# Shaping a nanobody against a HypC/HybG/HupF family chaperone

The starting design is a 124-residue nanobody modelled against a HypC/HybG/HupF family hydrogenase formation chaperone from Gammaproteobacteria. Every structure and every effect on binding here is computed, not measured.

Target sequence: MCLAIPVKIERIEDDSTAIADIGGLLKAINISLVADVKAGDYVILHVGFALKKLDEEEAQKTLAMISDIDLHNARTEAAAGI

Starting design: QVQLVESGGGLVQPGGSLRLSCAASGFTLSDYVTGWFRQDPGKEREFVAALASTDGPPAYADSVKGRFTISRDNAKNTLYLQMNNPKPEDTAVYYCARLDYDYYDYYYKAEDYWGQGTQVTVSS

In silico complex, binder last:
């Protein structure tokens, strides 16, 4: 069972890779499926990929509801998607 | 009804080639992120390749870059995985997937659809 969660883009590494903050831990994620991703953007992370850019306010509300177990799983999936 | 049906699996020799097909029905492939995953018995499902819902380059796992090619035929609503130069490590059940999420009450939930899979065996 995969969770889709909002993450903040901390920096862009190249056309396919960004470093994202996943609950306070920085992990590489794949951004090749979303156009025009920049540092500071929020994206929905699923199976190691950014699928869509998100509104910041909505992303932060969702992040406030996410459990520690959900964050652990998302960090693990980020590594698998790269 | 959303349905994904894989075909084209089988036995292939190292260095050969094989093309997998995924016939989609109940939705238009180009409207979704779609891709291929694979799984050995007792292991986690592994990403292989994906296409965006928009124009853009495909995404590939590092282990298959330069050897596998994902493509889509919109007229046939069919997703393909061309497997060139396969290795024994590529042996797995290959699944076609439609990846999506639902937003509900500030919650994002995965809404993925999977085919039943097709076995690929690369002889050693």
């Amino acid at each position: 069972m995969c969770l889709a969660i909002p993450v903040k883009i901390e920096r862009i590494e190249d056309d396919s890779t960004a470093i994202a903050d996943i609950g306070g831990l920085l992990k590489a994620i794949n951004i090749s499926l979303v156009a025009d991703v920049k540092a500071g953007d929020y994206v929905i992370l699923h199976v190691g990929f950014a699928l869509k850019k998100l509104d910041e306010e909505e992303a932060q509300k969702t992040l406030a509801m996410i459990s520690d177990i959900d964050l652990h799983n998302a960090r693990t999936e980020a590594a698998a998607g790269i | 009804q959303v349905q994904l049906v894989e075909s084209g699996g089988g036995l292939v020799q190292p260095g050969g080639s094989l093309r997998l097909s995924c016939a989609a029905s109940g939705f238009t492939l180009s409207d979704y992120v779609t891709g291929w995953f694979r799984q050995d018995p007792g292991k986690e499902r592994e990403f292989v390749a994906a296409l965006a819902s928009t124009d853009g380059p495909p995404a590939y796992a590092d282990s298959v870059k330069g050897r596998f090619t994902i493509s889509r035929d919109n007229a046939k609503n069919t997703l393909y995985l061309q497997m060139n130069n396969p290795k024994p490590e590529d042996t797995a059940v290959y699944y076609c997937a439609r990846l999506d999420y639902d937003y509900y009450d500030y919650y994002y939930k995965a809404e993925d659809y999977w085919g039943q899979g097709t076995q690929v065996t690369v002889s050693s």

Numbering runs sequentially along each chain and follows no antibody scheme.

CDR3 supplies most of the starting interface. Its Tyr108 lies against target Ala4, Pro6, Ile44, Leu54 and Thr62, and its Tyr101 covers the target's strand residues Ile44, Leu51 and Lys52. Binder Tyr103, Tyr106 and Tyr107 follow a target helix from Glu58 to Met65, while binder Asp112 hydrogen-bonds to target His46.

Elsewhere, CDR2 residues Ala50, Ala52 and Ala59 gather around target Leu33. CDR1's Val33 meets target Leu51, and framework Phe47 meets target Phe49.

Each variant is made from, and compared with, the best design so far, called the working design. Its mutations are carried forward only if it comes out ahead.

## 1. P57T/A59I

P57T/A59I, in CDR2, is strongly disfavored by the calculation. In the working design, Pro57 only grazes target Ser32, and Ala59 rests on target Leu33. The variant cannot be placed reliably, so its contacts are unknown. Crowding by isoleucine or loss of proline's rigidity may be responsible.

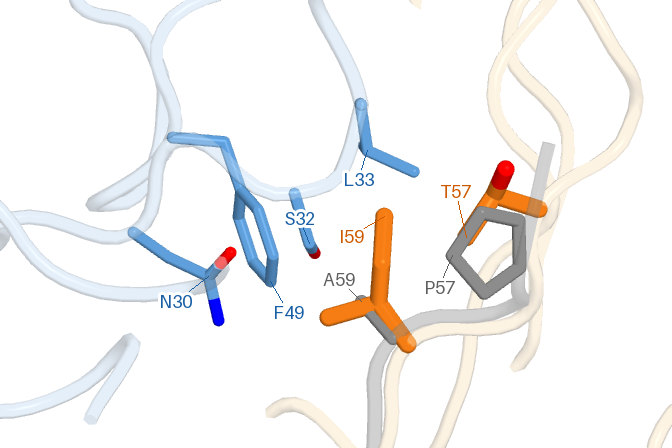
A59I/P57T laid onto the earlier pose near target Asn30, Ser32, Leu33 and Phe49, with old side chains gray, new ones orange and target residues blue. Each close-up shows one of several predicted models, with close polar atoms joined by dashes; a bond that most other predictions lack is treated as absent in the text.

## 2. L99S/D100N/Y106D/A110G

The CDR3 variant L99S/D100N/Y106D/A110G comes out far behind in the prediction. Binder Leu99, Asp100 and Ala110 sit at the fringe of target His46, while Tyr106 leans on target Glu58 and Lys61. No dependable complex emerges after the change, and no single mutation can be blamed.

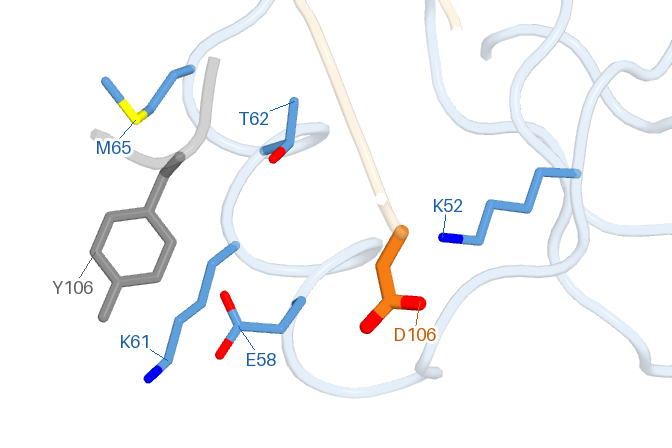
Y106D laid onto the earlier pose, with target Lys52, Glu58, Lys61, Thr62 and Met65.

## 3. A50N/Y101R

With A50N/Y101R, the nanobody is much less likely to bind, by the model. Ala50 touches target Leu33, and Tyr101 covers target Ile44, Leu51 and Lys52. The variant's placement is uncertain, but an amide and a positive charge plausibly make poor partners for these mostly nonpolar surfaces.

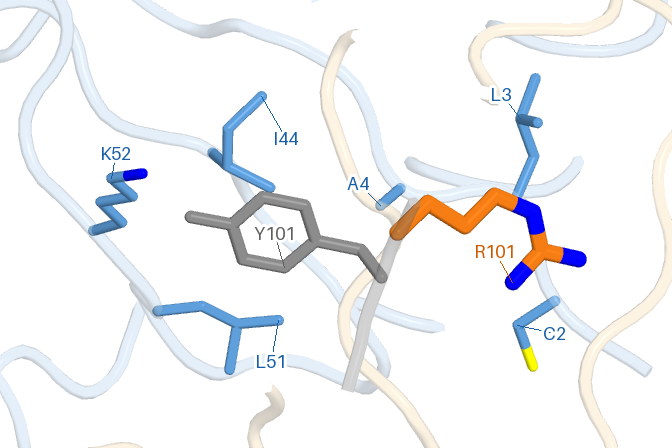
Y101R with target Cys2, Leu3, Ala4, Ile44, Leu51 and Lys52.

## 4. K109Y/A110I

K109Y/A110I is predicted to be helpful, and both CDR3 mutations enter the working design. Lys109 has no stable partner, whereas Tyr109 lies against target Met1 and Leu3. Ala110 scarcely reaches target Cys2, Ala4 and His46; Ile110 fits against them and forms a main-chain hydrogen bond with Cys2.

Binder Phe37, Leu99 and Tyr107 also gain contact with target Val47, His46 and Ile66, respectively, although Tyr103 loses its hydrogen bond to target Glu58. The pair probably helps by covering the target's hydrophobic N-terminus.

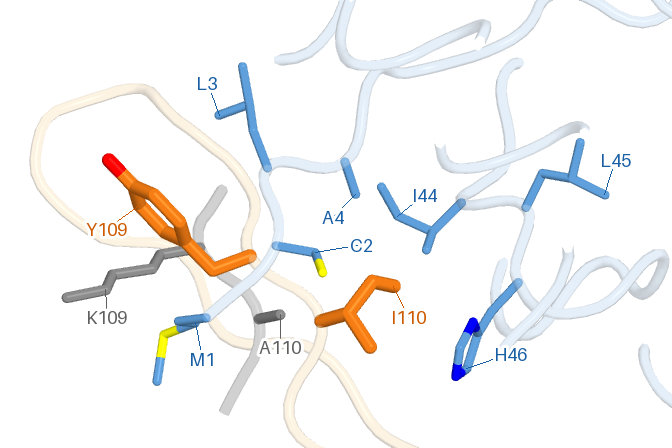
A110I/K109Y with target Met1 to Ala4 and Ile44 to His46.

## 5. V33P/L99K/Y101W/Y109R

V33P/L99K/Y101W/Y109R is far inferior by the score. Every replaced residue has a role: Val33 touches target Leu51, Leu99 target His46, Tyr101 target Ile44 and Lys52, and Tyr109 the target's N-terminus. The model finds no convincing arrangement for the variant. New charges at packing positions, a backbone-restricting proline or the larger ring could each contribute.

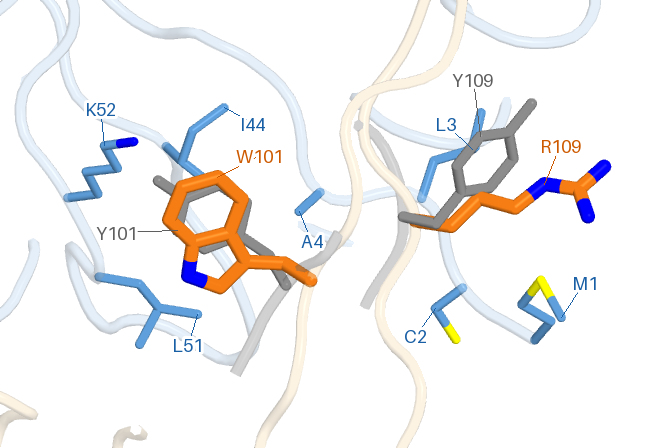
Y109R/Y101W with target Met1 to Ala4, Ile44, Leu51 and Lys52.

## 6. P57R/Y101F

The calculation favors P57R/Y101F, and both mutations are kept. Pro57 merely brushes the target's loop at Ser32 and Leu33. The longer Arg57 hydrogen-bonds to the backbone of target Ser32 and Val34 and rests on Ala35.

Phe101 retains tyrosine's contacts with target Ile44 and Lys52 and adds Leu51 and Leu54, suggesting that a ring without a hydroxyl suits this greasy patch. Binder Tyr103 now meets target Glu58, while Tyr107 leaves target Ile66. Either mutation could account for the gain.

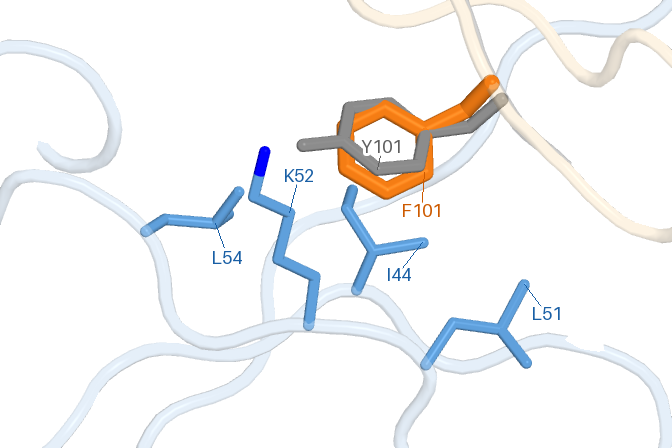
Y101F among target Ile44, Leu51, Lys52 and Leu54.

## 7. A50W/Y107V

A50W/Y107V is predicted to be very harmful. Before the change, Ala50 sits on target Leu33, and Tyr107 contacts target Leu3 and Met65, hydrogen-bonding to the latter's backbone. Valine lacks tyrosine's reach and hydroxyl, which may matter, but the variant has no trustworthy pose and the two effects cannot be separated.

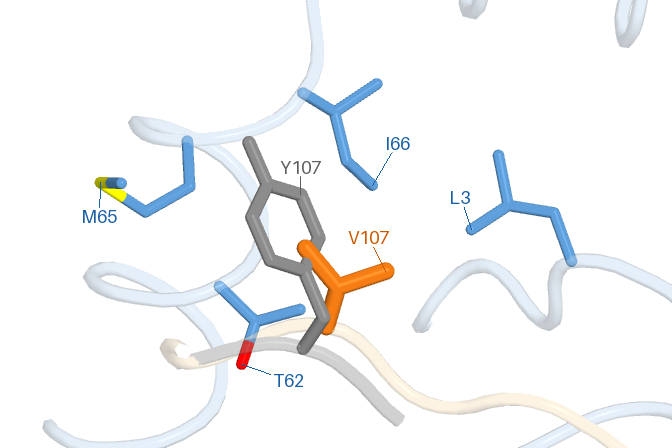
Y107V beside target Leu3, Thr62, Met65 and Ile66.

## 8. A50V/A52I/Y103K/I110M

A50V/A52I/Y103K/I110M falls far behind in the prediction. It replaces two alanines on target Leu33, the ring on target Glu58, and the isoleucine against target Cys2, Ala4 and His46. Two branched side chains might crowd CDR2, or flexible methionine might fit less snugly. Without a reliable complex, these remain guesses.

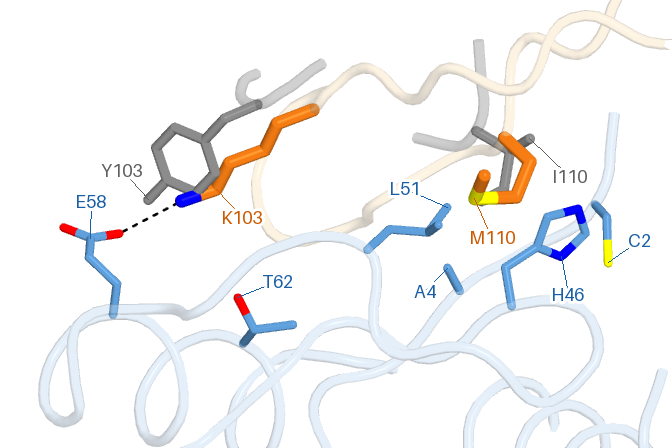
I110M/Y103K with target Cys2, Ala4, His46, Leu51, Glu58 and Thr62.

## 9. Y108T/I110L

By the model, Y108T/I110L is much less likely to bind. Thr108 keeps the main-chain bond to target Ala4 and still touches Ala4 and Ile44. It gives up tyrosine's contacts with target Pro6, Leu54, Glu58 and Thr62, including the hydrogen bond to Glu58, and binder Tyr103 leaves that glutamate too. Leu110 reproduces isoleucine's contacts, so the missing ring is the likelier cause.

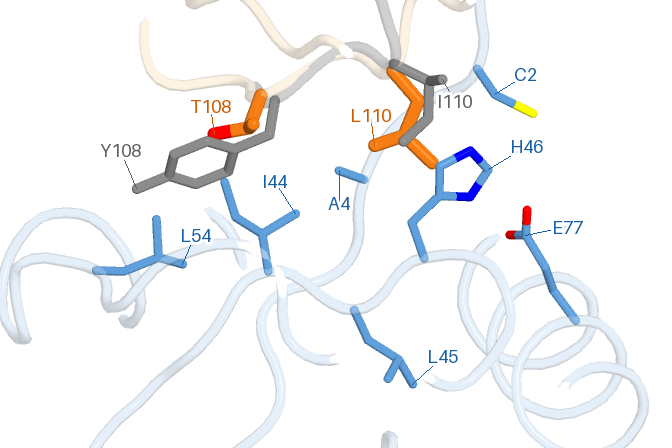
Y108T/I110L with target Cys2, Ala4, Ile44, His46 and Leu54.

## 10. D100M/Y109M

D100M/Y109M is heavily disfavored by the calculation. Binder position 100 has no lasting target contact with either side chain, and Met109 touches target Met1 and Leu3 just as tyrosine does. The contacts do not explain this loss.

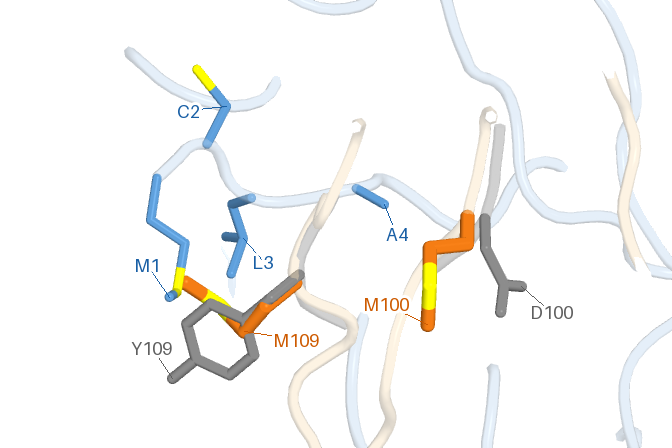
Y109M/D100M with target Met1, Cys2, Leu3 and Ala4.

## 11. A50W/P58T/Y106D/D112Y

A50W/P58T/Y106D/D112Y comes out ahead in the prediction and becomes the working design. Where Ala50 reaches only target Leu33, Trp50 also spans His46, Val47, Phe49 and Leu51, a largely hydrophobic surface suited to a broad ring. Asp106 preserves tyrosine's contacts with the target helix and adds a salt bridge to its Lys61. Tyr112 hydrogen-bonds to target His46 as aspartate does, and Thr58 remains peripheral.

In exchange, binder Val33 and Phe37 lose their packing, and Arg57 loses its bond to target Ser32. No mutation earns sole credit. Y106D and A50W also appear in the disfavored variants 2 and 7, so a poor combination does not rule out its members.

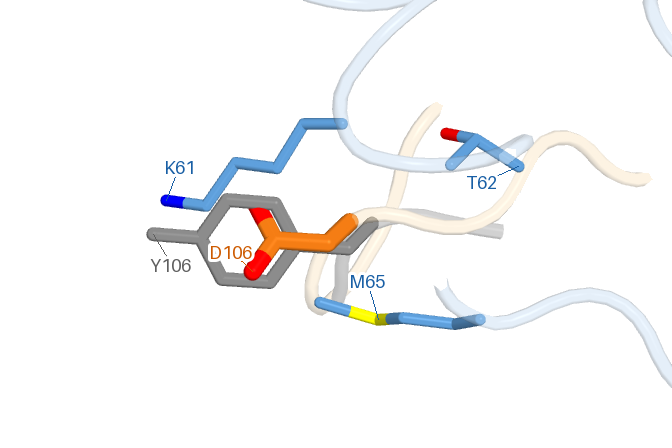
Y106D beside target Lys61, Thr62 and Met65.

## 12. Y103K/D106N

Y103K/D106N is inferior by the score. Lys103 replaces ring packing on target Glu58 with a salt bridge, but neutral Asn106 gives up the bridge to target Lys61. Binder Tyr108 also loses its hydrogen bonds to target Glu58 and Ala59. The new ion pair apparently fails to repay these losses, and may compete with Tyr108 for the glutamate.

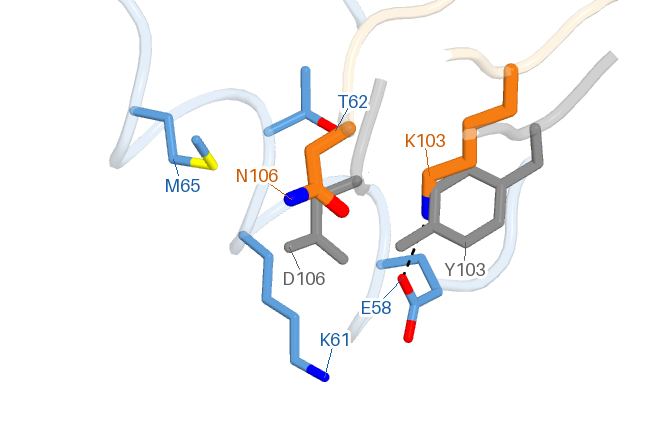
D106N/Y103K with target Glu58, Lys61, Thr62 and Met65.

## 13. W50A/I110A

W50A/I110A, which restores two starting alanines, is predicted to be very harmful. Ala50 retains only target Leu33 from tryptophan's broad footprint. Ala110 keeps the main-chain bond to target Cys2 and contact with His46, but no longer packs against Cys2 or Ala4. Together, these losses suggest that hydrophobic bulk matters even when the backbone bond survives.

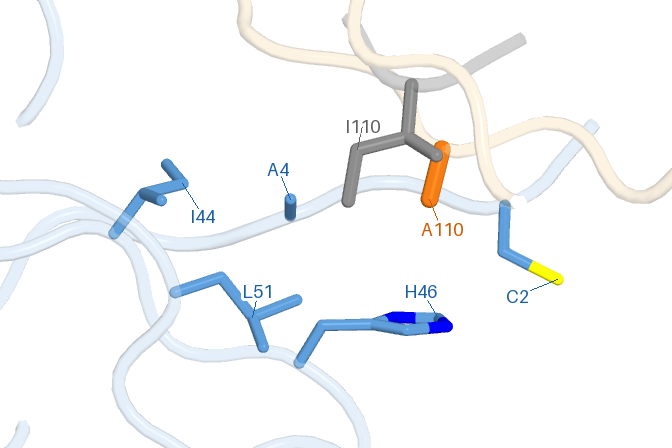
I110A with target Cys2, Ala4, Ile44, His46 and Leu51.

## 14. R57Y/L99Y

The calculation strongly disfavors R57Y/L99Y. Tyr57 covers target Leu33, Val34 and Ala35, as arginine does. Leu99 only skims target Leu51, whereas Tyr99 touches and hydrogen-bonds to target His46. These contacts leave the drop unexplained, and show that an added hydrogen bond is no guarantee of a better prediction.

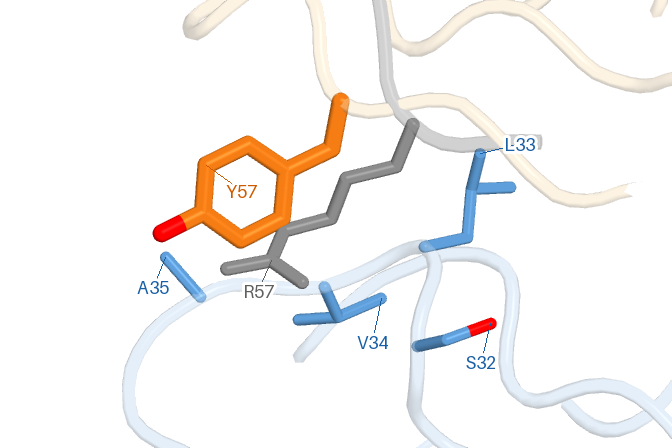
R57Y along target Ser32, Leu33, Val34 and Ala35.

## 15. D55E/A59F/Y109L/I110N

D55E/A59F/Y109L/I110N makes binding much less likely, by the model. Asp55 is marginal to the interface, but Ala59 now touches target Phe49, and Tyr109 and Ile110 hold the target's N-terminus. The variant settles into no credible pose. Polar asparagine in a nonpolar site and extra bulk at binder position 59 are both plausible causes.

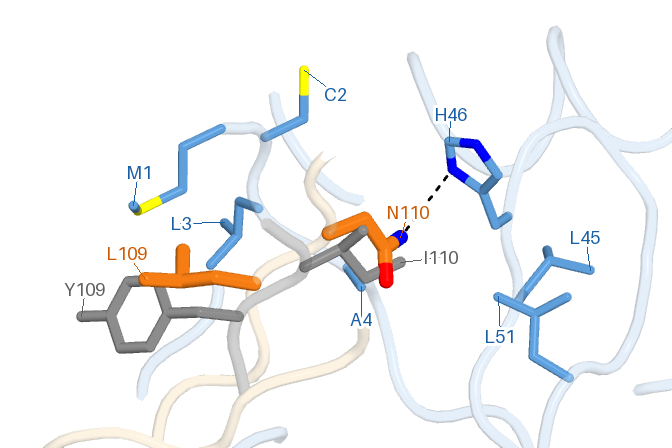
I110N/Y109L with target Met1 to Ala4, Leu45, His46 and Leu51.

## 16. V33R/Y108H

V33R/Y108H ends up far behind in the prediction. Arg33 turns valine's faint contact with target Leu51 into packing and a bond to its backbone. His108 gains a hydrogen bond to target Thr62 but loses Pro6, Ile44, Glu58 and Ala59, and binder Asp106 loses its salt bridge. The smaller, more polar ring probably cannot fill tyrosine's place.

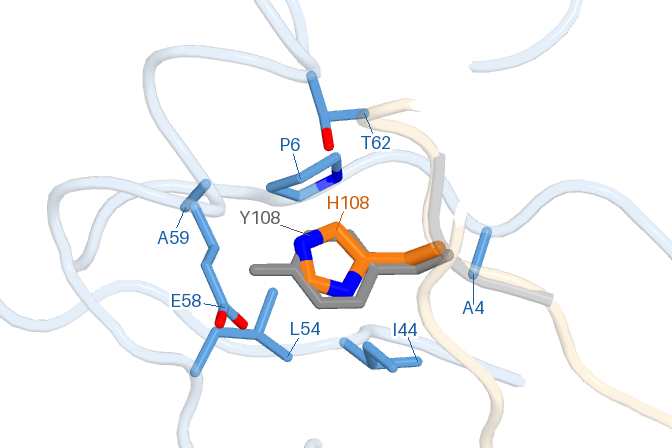
Y108H among target Ala4, Pro6, Ile44, Leu54, Glu58, Ala59 and Thr62.

## 17. D106F/Y112I

D106F/Y112I is predicted to be harmful. Phe106 keeps the backbone bond to target Thr62 and contact with Met65, but cannot pair with Lys61. Ile112 hardly reaches target His46 and has no hydroxyl to bond with it. At least one of these polar interactions seems worth more than a hydrophobic replacement.

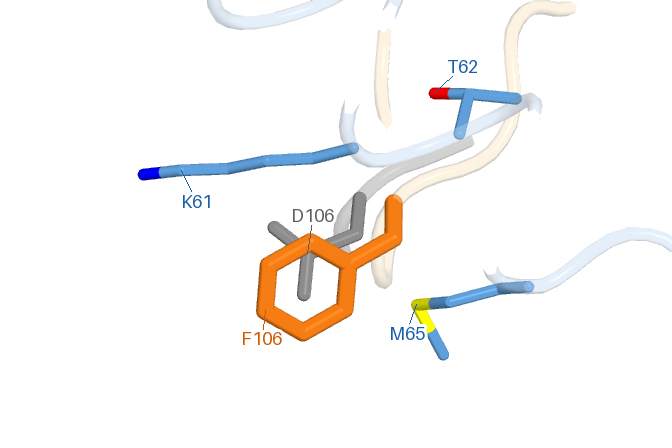
D106F beside target Lys61, Thr62 and Met65.

## 18. D106G/I110A

By the score, D106G/I110A is inferior. Both positions keep their backbone hydrogen bonds, yet Gly106 lets go of target Lys61 and Met65, and Ala110 stops packing against target Cys2 and Ala4. Binder Trp50 and Phe101 also lose target Leu51 and Lys52, respectively. Again, backbone bonds appear to need side-chain support.

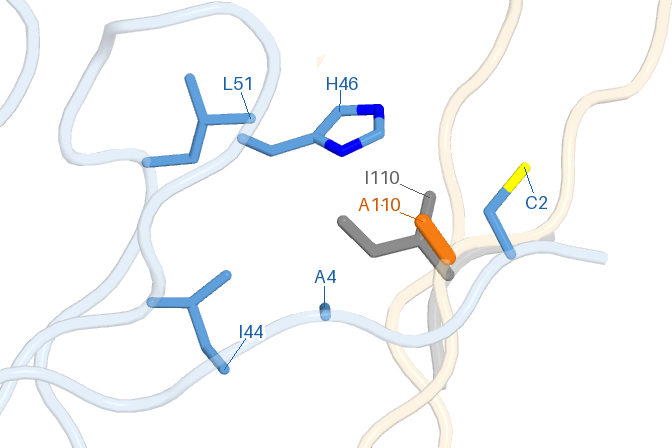
I110A near target Cys2, Ala4, Ile44, His46 and Leu51.

## 19. D55Y/T58L/Y108P/E111K

D55Y/T58L/Y108P/E111K is strongly disfavored by the calculation. Binder positions 55 and 58 make little or no contact before or after, and Lys111 sits more closely against target Met1 than glutamate does. Pro108 retains only target Ala4 and Thr62 from tyrosine's site, while binder Trp50 and Phe101 both leave target Leu51. Removal of Tyr108 is the likeliest cause, in line with variants 9 and 16.

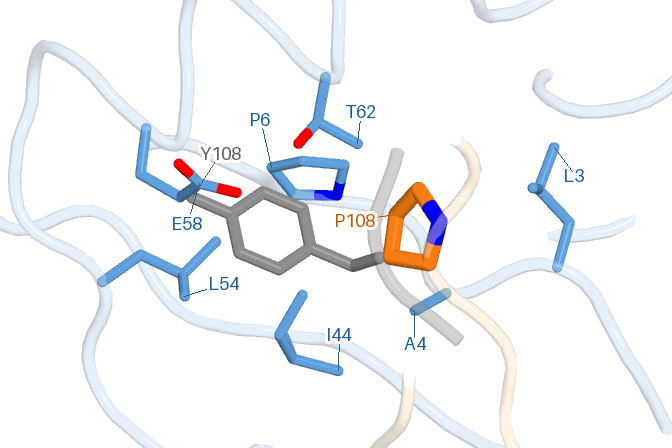
Y108P with target Leu3, Ala4, Pro6, Ile44, Leu54, Glu58 and Thr62.

## What this target wants from a binder

The best design is variant 11, which carries A50W/P57R/P58T/Y101F/Y106D/K109Y/A110I/D112Y relative to the start. It comes out far ahead of the starting design in the prediction, and its interface is modelled with moderate confidence.

Final design: QVQLVESGGGLVQPGGSLRLSCAASGFTLSDYVTGWFRQDPGKEREFVAWLASTDGRTAYADSVKGRFTISRDNAKNTLYLQMNNPKPEDTAVYYCARLDFDYYDDYYYIEYYWGQGTQVTVSS

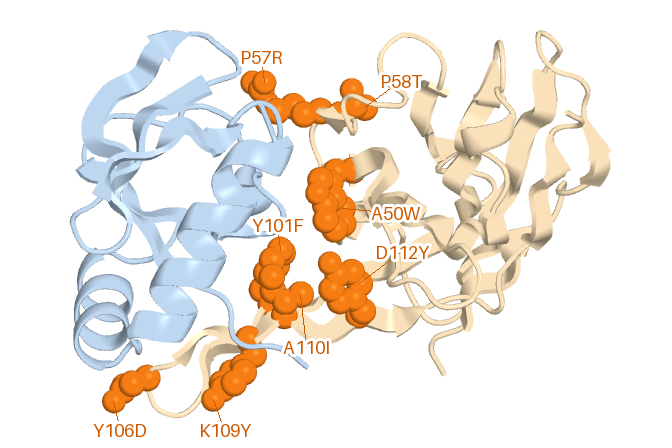
The final complex, with the target pale blue, the binder pale orange and side chains that differ from the start as orange spheres.

Because every variant combines mutations, preferences at single positions are inferences. The predictions favor a CDR3 built around Tyr108, whose ring covers target Pro6, Ile44 and Leu54 and whose hydroxyl reaches the helix. Tyr109 and Ile110 add hydrophobic cover for the target's N-terminus, which binder positions 108 and 110 hold through main-chain bonds. Phe101 suits the target's nonpolar strand residues, and Tyr107 spans target Leu3, Met65 and Ile66.

In CDR2, the predictions favor a broad aromatic at position 50, arginine at 57 along the target's Leu33 loop, and small side chains at 52 and 59. Polar groups are favored where they have partners: Asp106 with target Lys61, and Tyr112 with target His46.

The predictions argue against shrinking binder positions 50, 108 or 110, replacing the tyrosines at 107 and 109, putting charges or amides onto the hydrophobic patches, and giving up the salt bridge to target Lys61.